# Side-chain replacements in a minibinder against the ribonuclease P protein

The target is the protein component of ribonuclease P from Bacteroidales: MFTLPKKERIHGTQAVSRLLAKGRYGYCGALKYCWLFPNGEEESRIMVSVSKRFFKRAVKRNLLKRRLRESYRLQKDQFPAGLDIMFVYNSKEILESGDIYALVGEIASELRSKLASDGQGD

The starting design is a minibinder of 83 residues: QSMYESLEDLLENTYLKGGDPDKVLADIAILLLDDEFPENVSDEEYEESMELAKKILKKIKKEEPGVNQELLKFLLDLVDDDE

The site has a largely nonpolar middle, where a target helix bearing Thr13, Val16, Ser17, Leu20 and Ala21 lies beside strands bearing Tyr25, Tyr27, Lys32, Met47, Ser49, Met86 and Val88. The binder covers this surface with its second and fifth helices. Alongside runs a basic stretch of the target, including Lys52, Arg53, Lys56, Arg61 and Lys65, which faces acidic residues on the binder's third and fourth helices.

All structures and outcomes here are computed predictions, and none has been checked by experiment. Each mutant is compared with the template, meaning the best design up to that point.

## D81E

Binder Asp81 sits in a loop near the C terminus and only grazes target Arg53. With glutamate in its place, the mutant ranks about the same, and the starting design remains the template.

The extra methylene lets Glu81 lie against Arg53 and form a salt bridge, while binder Phe74 loses its backbone hydrogen bond to target Lys32. The changes may offset each other, or the ion pair may be worth little in competition with water.

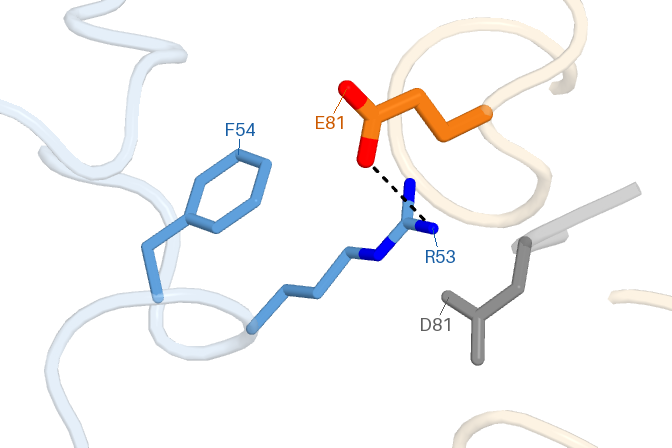
D81E beside target Arg53 and Phe54, with the old side chain in gray, the new one in orange and target residues in blue. These views use one predicted model apiece and draw its polar contacts as dashes; the text follows the consensus of the predictions, so the two can differ.

## E39L

Glu39, on the binder's third helix, forms a salt bridge with target Arg61. Replacing it with leucine leaves the ranking essentially unchanged, so glutamate stays.

Leu39 gives up the charge pair and rests against target Lys52. Lysine has a long hydrocarbon stem, and contact with it plausibly makes up for the lost bridge.

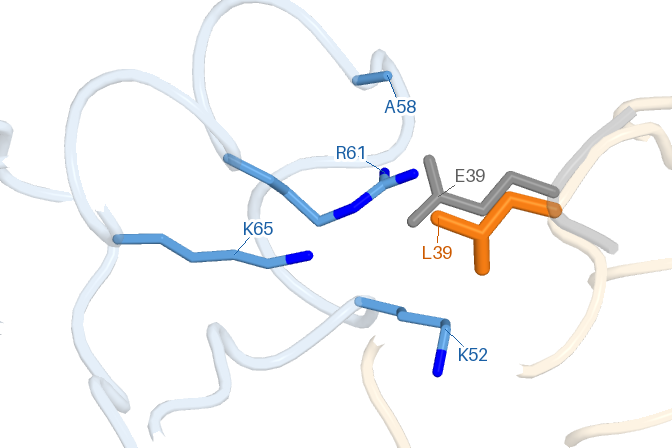
E39L among target Lys52, Ala58, Arg61 and Lys65.

## F74V

Phe74, on the binder's fifth helix, lies against target Tyr25, Lys32, Met86 and Val88, and its backbone hydrogen-bonds to Lys32. The valine mutant ranks far worse and is set aside.

No reliable bound arrangement is predicted, so there are no new contacts to read. Valine is hydrophobic but short and branched close to the backbone, and it probably cannot reach across to the target's strands.

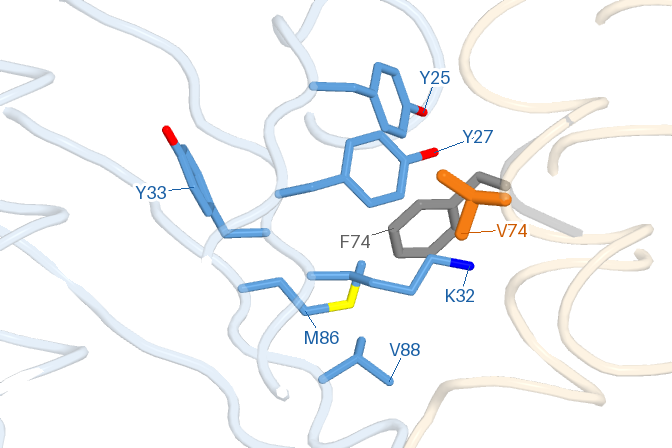
F74V superimposed on the template's pose, with target Tyr25, Tyr27, Lys32, Tyr33, Met86 and Val88.

## L71R

One turn earlier on the same binder helix, Leu71 contacts target Leu20 and Tyr25. Arginine here ranks level with the template and is not adopted.

Arg71 lies along target Ala21 and Tyr25, hydrogen-bonding to Tyr25 and to the backbone of Leu20 and Ala21. The backbone bond from binder Phe74 to target Lys32 disappears. The added bonds may do no more than repay that loss and the cost of drawing a charged group out of water.

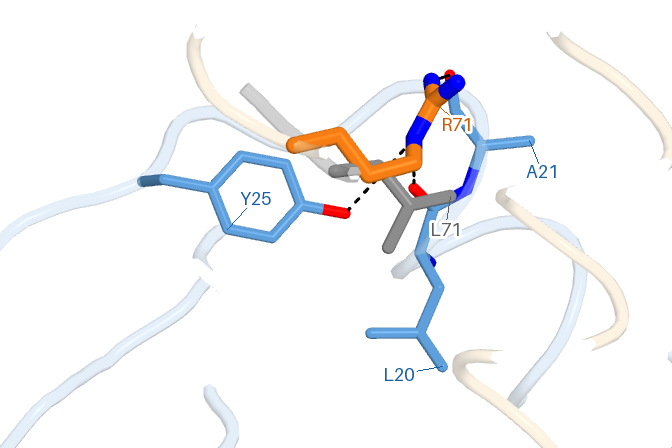
L71R next to target Leu20, Ala21 and Tyr25.

## L78I

Binder Leu78, late in the fifth helix, has only glancing contact with target Lys32, Ser51, Arg53, Val88 and Asn90. Its isomer isoleucine makes no appreciable difference to the ranking, and the template keeps leucine.

The backbone of Ile78 hydrogen-bonds to target Arg53. Binder Phe74 picks up target Tyr33 but loses Met86 and its bond to Lys32, which looks like an even exchange.

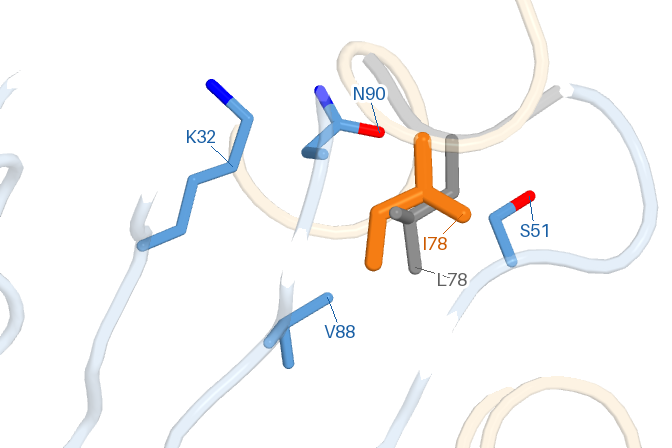
L78I with target Lys32, Ser51, Val88 and Asn90.

## F74Q

This replacement puts glutamine where binder Phe74 meets target Tyr25, Lys32, Met86 and Val88. The mutant ranks far worse, and Phe74 stays.

The binder can no longer be placed on the target with confidence. Glutamine is longer than valine, but it ends in a polar amide, which is probably a poor match for this mostly nonpolar patch.

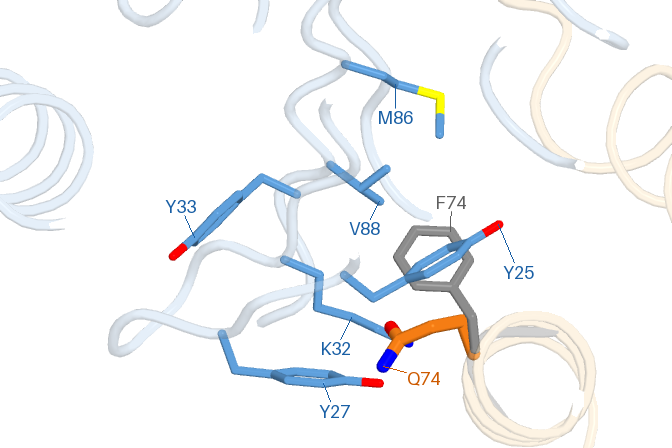
F74Q overlaid on the template's pose, near target Tyr25, Tyr27, Lys32, Tyr33, Met86 and Val88.

## D34M

Asp34, in the loop after the binder's second helix, makes only faint contact with target Met47. With methionine there the design ranks better and becomes the template.

Met34 settles against target Thr13, Val16 and Met47. Elsewhere, binder Asp77 gains a backbone hydrogen bond to target Asn90, binder Asp35 loses its salt bridge to target Arg69, and binder Phe74 leaves target Met86. The likely benefit is that a flexible hydrophobic chain now covers a nonpolar surface poorly suited to a carboxylate.

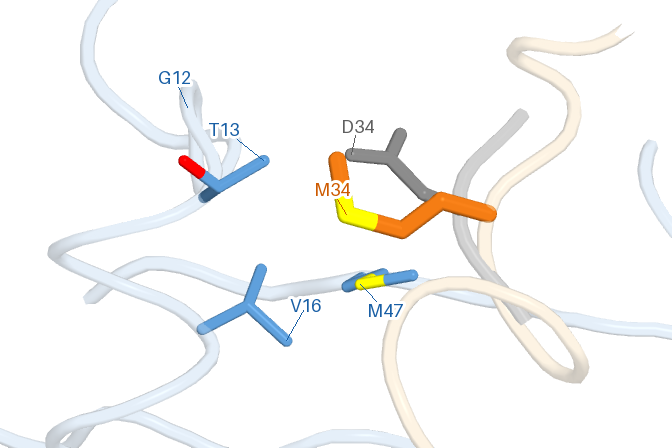
D34M beside target Gly12, Thr13, Val16 and Met47.

## M34G

Glycine replaces binder Met34, the side chain lying on target Thr13, Val16 and Met47. The result ranks worse and is dropped.

Gly34 only skims target Met47 and Lys52. Binder Tyr46 gains a hydrogen bond to the backbone of that lysine, while binder Asp77 loses its bond to target Asn90. The comparison suggests that methionine contributes through its own packing, beyond removing a charge, although glycine may also loosen the loop.

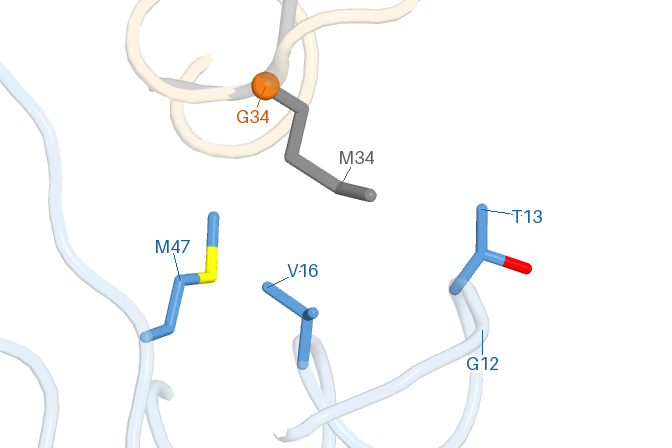
M34G with target Gly12, Thr13, Val16 and Met47.

## M34F

Phenylalanine now takes the place of binder Met34 against target Thr13, Val16 and Met47. This mutant ranks worse, so methionine is retained.

The ring keeps those partners and adds target Gly12, while binder Asp77 loses a hydrogen bond to target Tyr27. The contacts alone do not clearly explain the drop. A rigid, flat ring may fit this surface less comfortably than a chain that can bend.

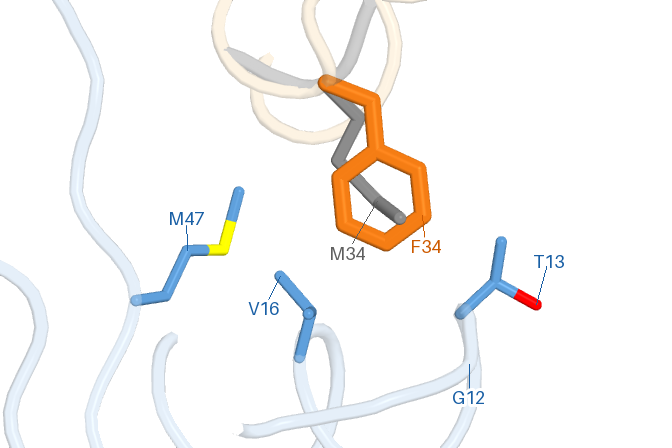
M34F against target Gly12, Thr13, Val16 and Met47.

## I30T

Ile30, on the binder's second helix, touches target Thr13 and Val16. Threonine ranks worse in this position, and the template is unchanged.

Thr30 reaches the same residues. Several contacts shift elsewhere: binder Ala29 meets target Leu20, for example, and binder Asp77 loses its bond to target Asn90. Threonine is branched like isoleucine but smaller and more polar, so it probably buries less hydrophobic surface against the same neighbors.

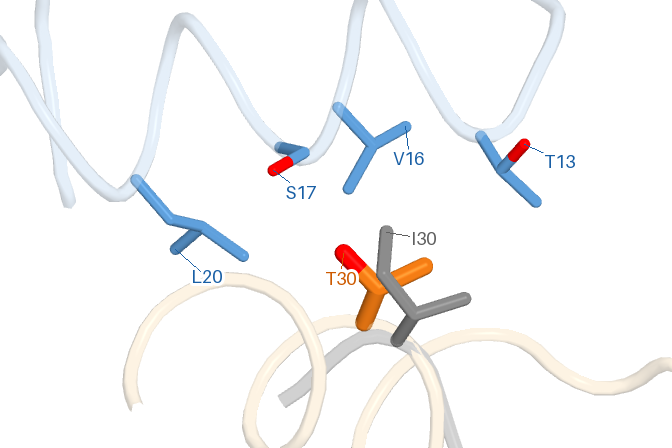
I30T facing target Thr13, Val16, Ser17 and Leu20.

## F74Q with Met34 present

In the current template, binder Phe74 contacts target Tyr25, Lys32, Tyr33 and Val88, with a backbone hydrogen bond to Lys32. Glutamine again ranks far worse and is discarded.

As before, the prediction gives no dependable complex. The packing added by binder Met34 evidently cannot compensate for a polar residue at position 74.

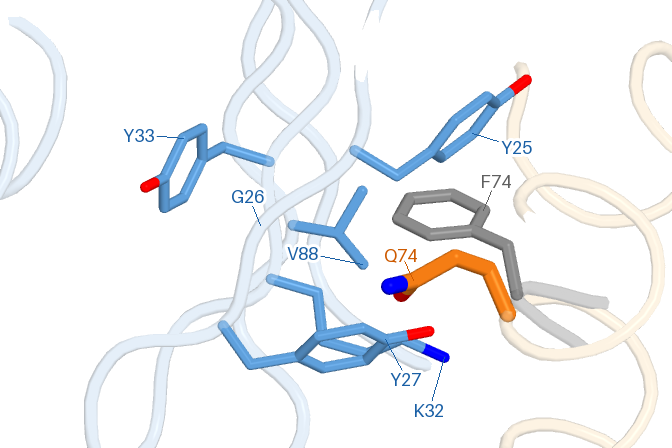
F74Q laid onto the pose of the Met34 template, with target Tyr25, Gly26, Tyr27, Lys32, Tyr33 and Val88.

## E70W

Glu70, early in the binder's fifth helix, leans on target Tyr25. Changing it to tryptophan gives a design that ranks far worse, so Glu70 remains.

The mutant has no trustworthy placement, leaving the cause uncertain. Tryptophan can stack on tyrosine, but here the bulky indole may lack room, or the lost negative charge may matter against so basic a target.

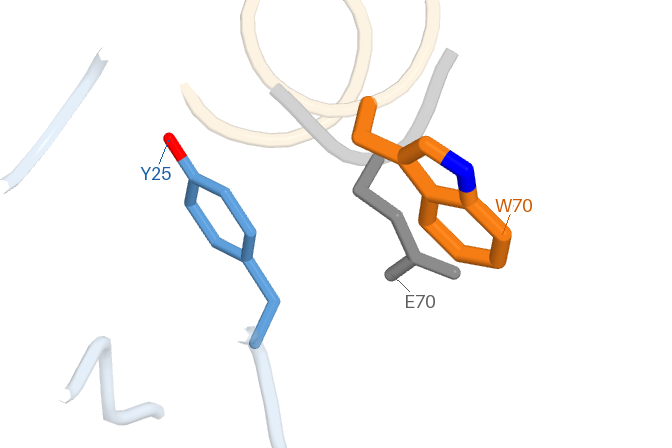
E70W next to target Tyr25.

## L33K

Leu33, at the end of the binder's second helix, sits on target Met86 and Val88 while its backbone hydrogen-bonds to target Ser49. The lysine mutant ranks far worse and is not kept.

No convincing binding mode emerges. Lysine would probably bury a positive charge against nonpolar side chains, on a target already rich in positive charge.

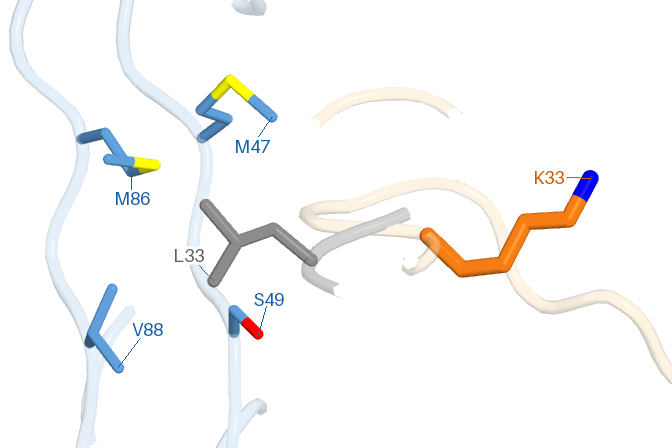
L33K among target Met47, Ser49, Met86 and Val88.

## D77S

Asp77, on the binder's fifth helix, hydrogen-bonds to target Tyr27 and, through its backbone, to target Arg53 and Asn90. Serine ranks better, and the template now carries D34M/D77S.

Ser77 nestles against target Lys32, bonding to it through both side chain and backbone. Binder Leu78 also gains a backbone hydrogen bond to target Arg53. An acid might seem the natural partner for lysine, but the smaller hydroxyl group appears to allow a closer fit.

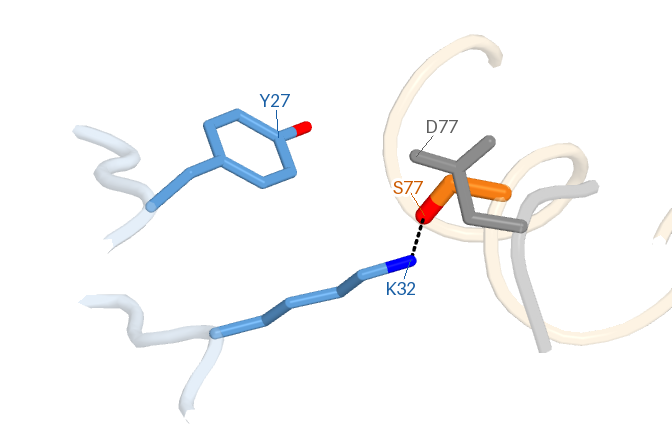
D77S with target Tyr27 and Lys32.

## D43W

Asp43, on the binder's fourth helix, lies just within reach of target Lys56. With tryptophan the design ranks worse, and aspartate stays.

Trp43 does rest against Lys56, and binder Leu33 gains contact with target Leu20. The salt bridge to target Lys65 passes from binder Asp35 to Glu36, and binder Leu78 loses its bond to target Arg53. Near this basic stretch, a negative charge may be worth more than added bulk.

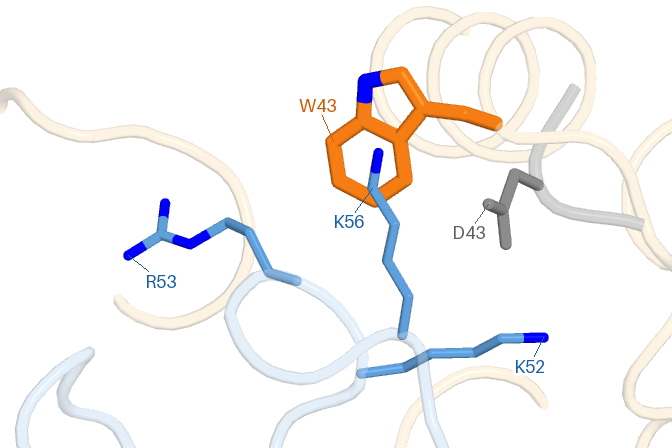
D43W near target Lys52, Arg53 and Lys56.

## A26V

Ala26, on the binder's second helix, only brushes target Ser17 in this template. The valine mutant ranks better, making A26V/D34M/D77S the template.

Val26 contacts target Ser17, Leu20 and Ala21, and binder Ala29 also meets Leu20. Binder Glu70 gains a hydrogen bond to the backbone of target Tyr25, and the backbone of binder Phe74 bonds to target Tyr27. In exchange, binder Met34 and Leu71 lose touch with target Met47 and Leu20, respectively. Valine's extra methyl groups probably fill a gap between the binder and target helices.

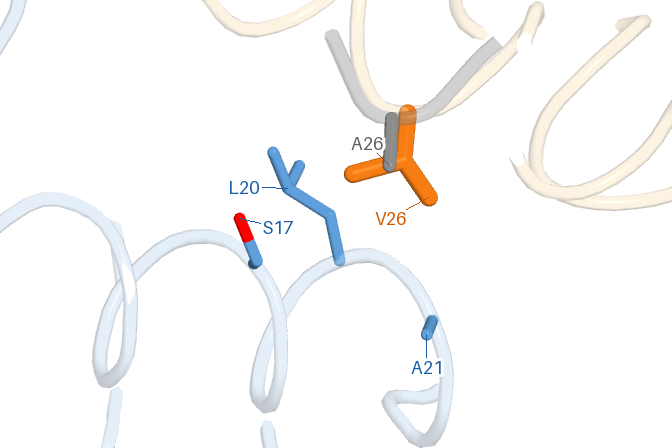
A26V facing target Ser17, Leu20 and Ala21.

## A29I

One turn along the same binder helix, Ala29 touches target Leu20. Enlarging it to isoleucine makes the design rank worse, so alanine is kept.

Ile29 finds no partner beyond Leu20. Binder Phe74 regains target Met86, but binder Glu70 loses both its packing and its hydrogen bond with target Tyr25. The space may already be filled, so that extra bulk nudges the binder's fifth helix out of position.

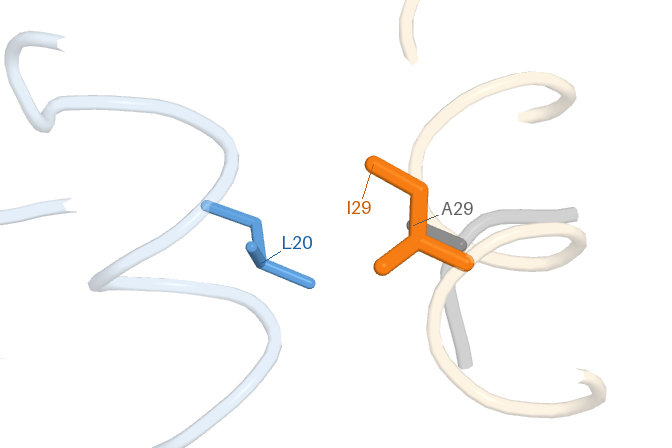
A29I beside target Leu20.

## P38T

Pro38, in the binder's third helix, has no consistent contact with the target. Threonine ranks better and joins the template.

The backbone of Thr38 hydrogen-bonds to target Lys52, and neighboring binder Phe37 now reaches target Thr13. Proline restricts the main chain and lacks an amide hydrogen, so the gain may come more from freeing the backbone than from the threonine side chain itself.

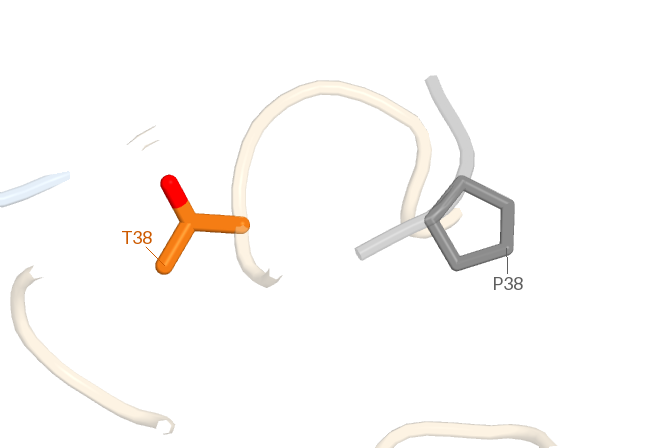
P38T with the earlier binder laid onto the new pose and no target residue near enough to be drawn.

## F74M

Binder Phe74 now lies against target Tyr25, Tyr27, Lys32 and Tyr33, with a backbone hydrogen bond to Tyr27. Methionine ranks about the same, and the template keeps phenylalanine.

Met74 packs only against target Tyr25. Binder Glu70 loses its hydrogen bond to that residue, and the backbone of binder Ser77 switches from target Lys32 to Arg53. These sparser contacts do not explain why the ranking holds. Together with valine and glutamine, which were tried on earlier templates, the result suggests that reach and hydrophobicity matter more here than an aromatic ring.

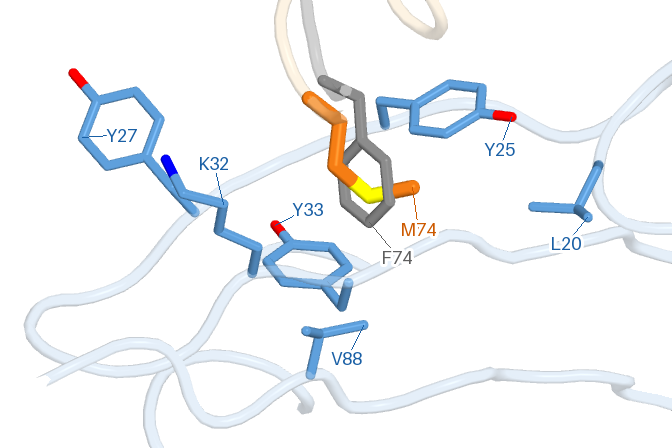
F74M among target Leu20, Tyr25, Tyr27, Lys32, Tyr33 and Val88.

## The final design and what the target favors

The best design is A26V/D34M/P38T/D77S, which ranks far better than the start and has a confidently predicted interface.

Its sequence is: QSMYESLEDLLENTYLKGGDPDKVLVDIAILLLMDEFTENVSDEEYEESMELAKKILKKIKKEEPGVNQELLKFLLSLVDDDE

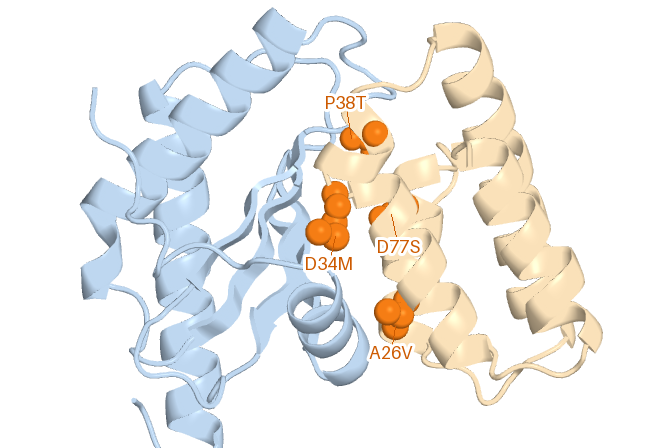
The whole final complex, with the target in pale blue, the binder in pale orange and the side chains that differ from the start as orange spheres.

The predictions favor an interface carried by hydrophobic binder residues at positions 33 and 74, resting on the target's strands. Leucine suits 33, and a long nonpolar side chain, phenylalanine or methionine, suits 74. Against the target helix from Thr13 to Ala21, they favor nonpolar residues matched to the available space: valine at binder position 26, alanine at 29, isoleucine at 30 and flexible methionine at 34.

Around that center, the preferred binder has a small hydrogen-bonding serine at 77, threonine in place of proline at 38, and acidic residues in preference to tryptophan at 43 and 70. Binder positions 39, 71, 78 and 81 each tolerate the replacement tried, and a new salt bridge or hydrogen bond there does not by itself improve predicted binding. The changes to avoid are a short or polar side chain at 74, a positive charge at 33, less hydrophobic surface at 30 or 34, and extra bulk at 29, 34, 43 or 70.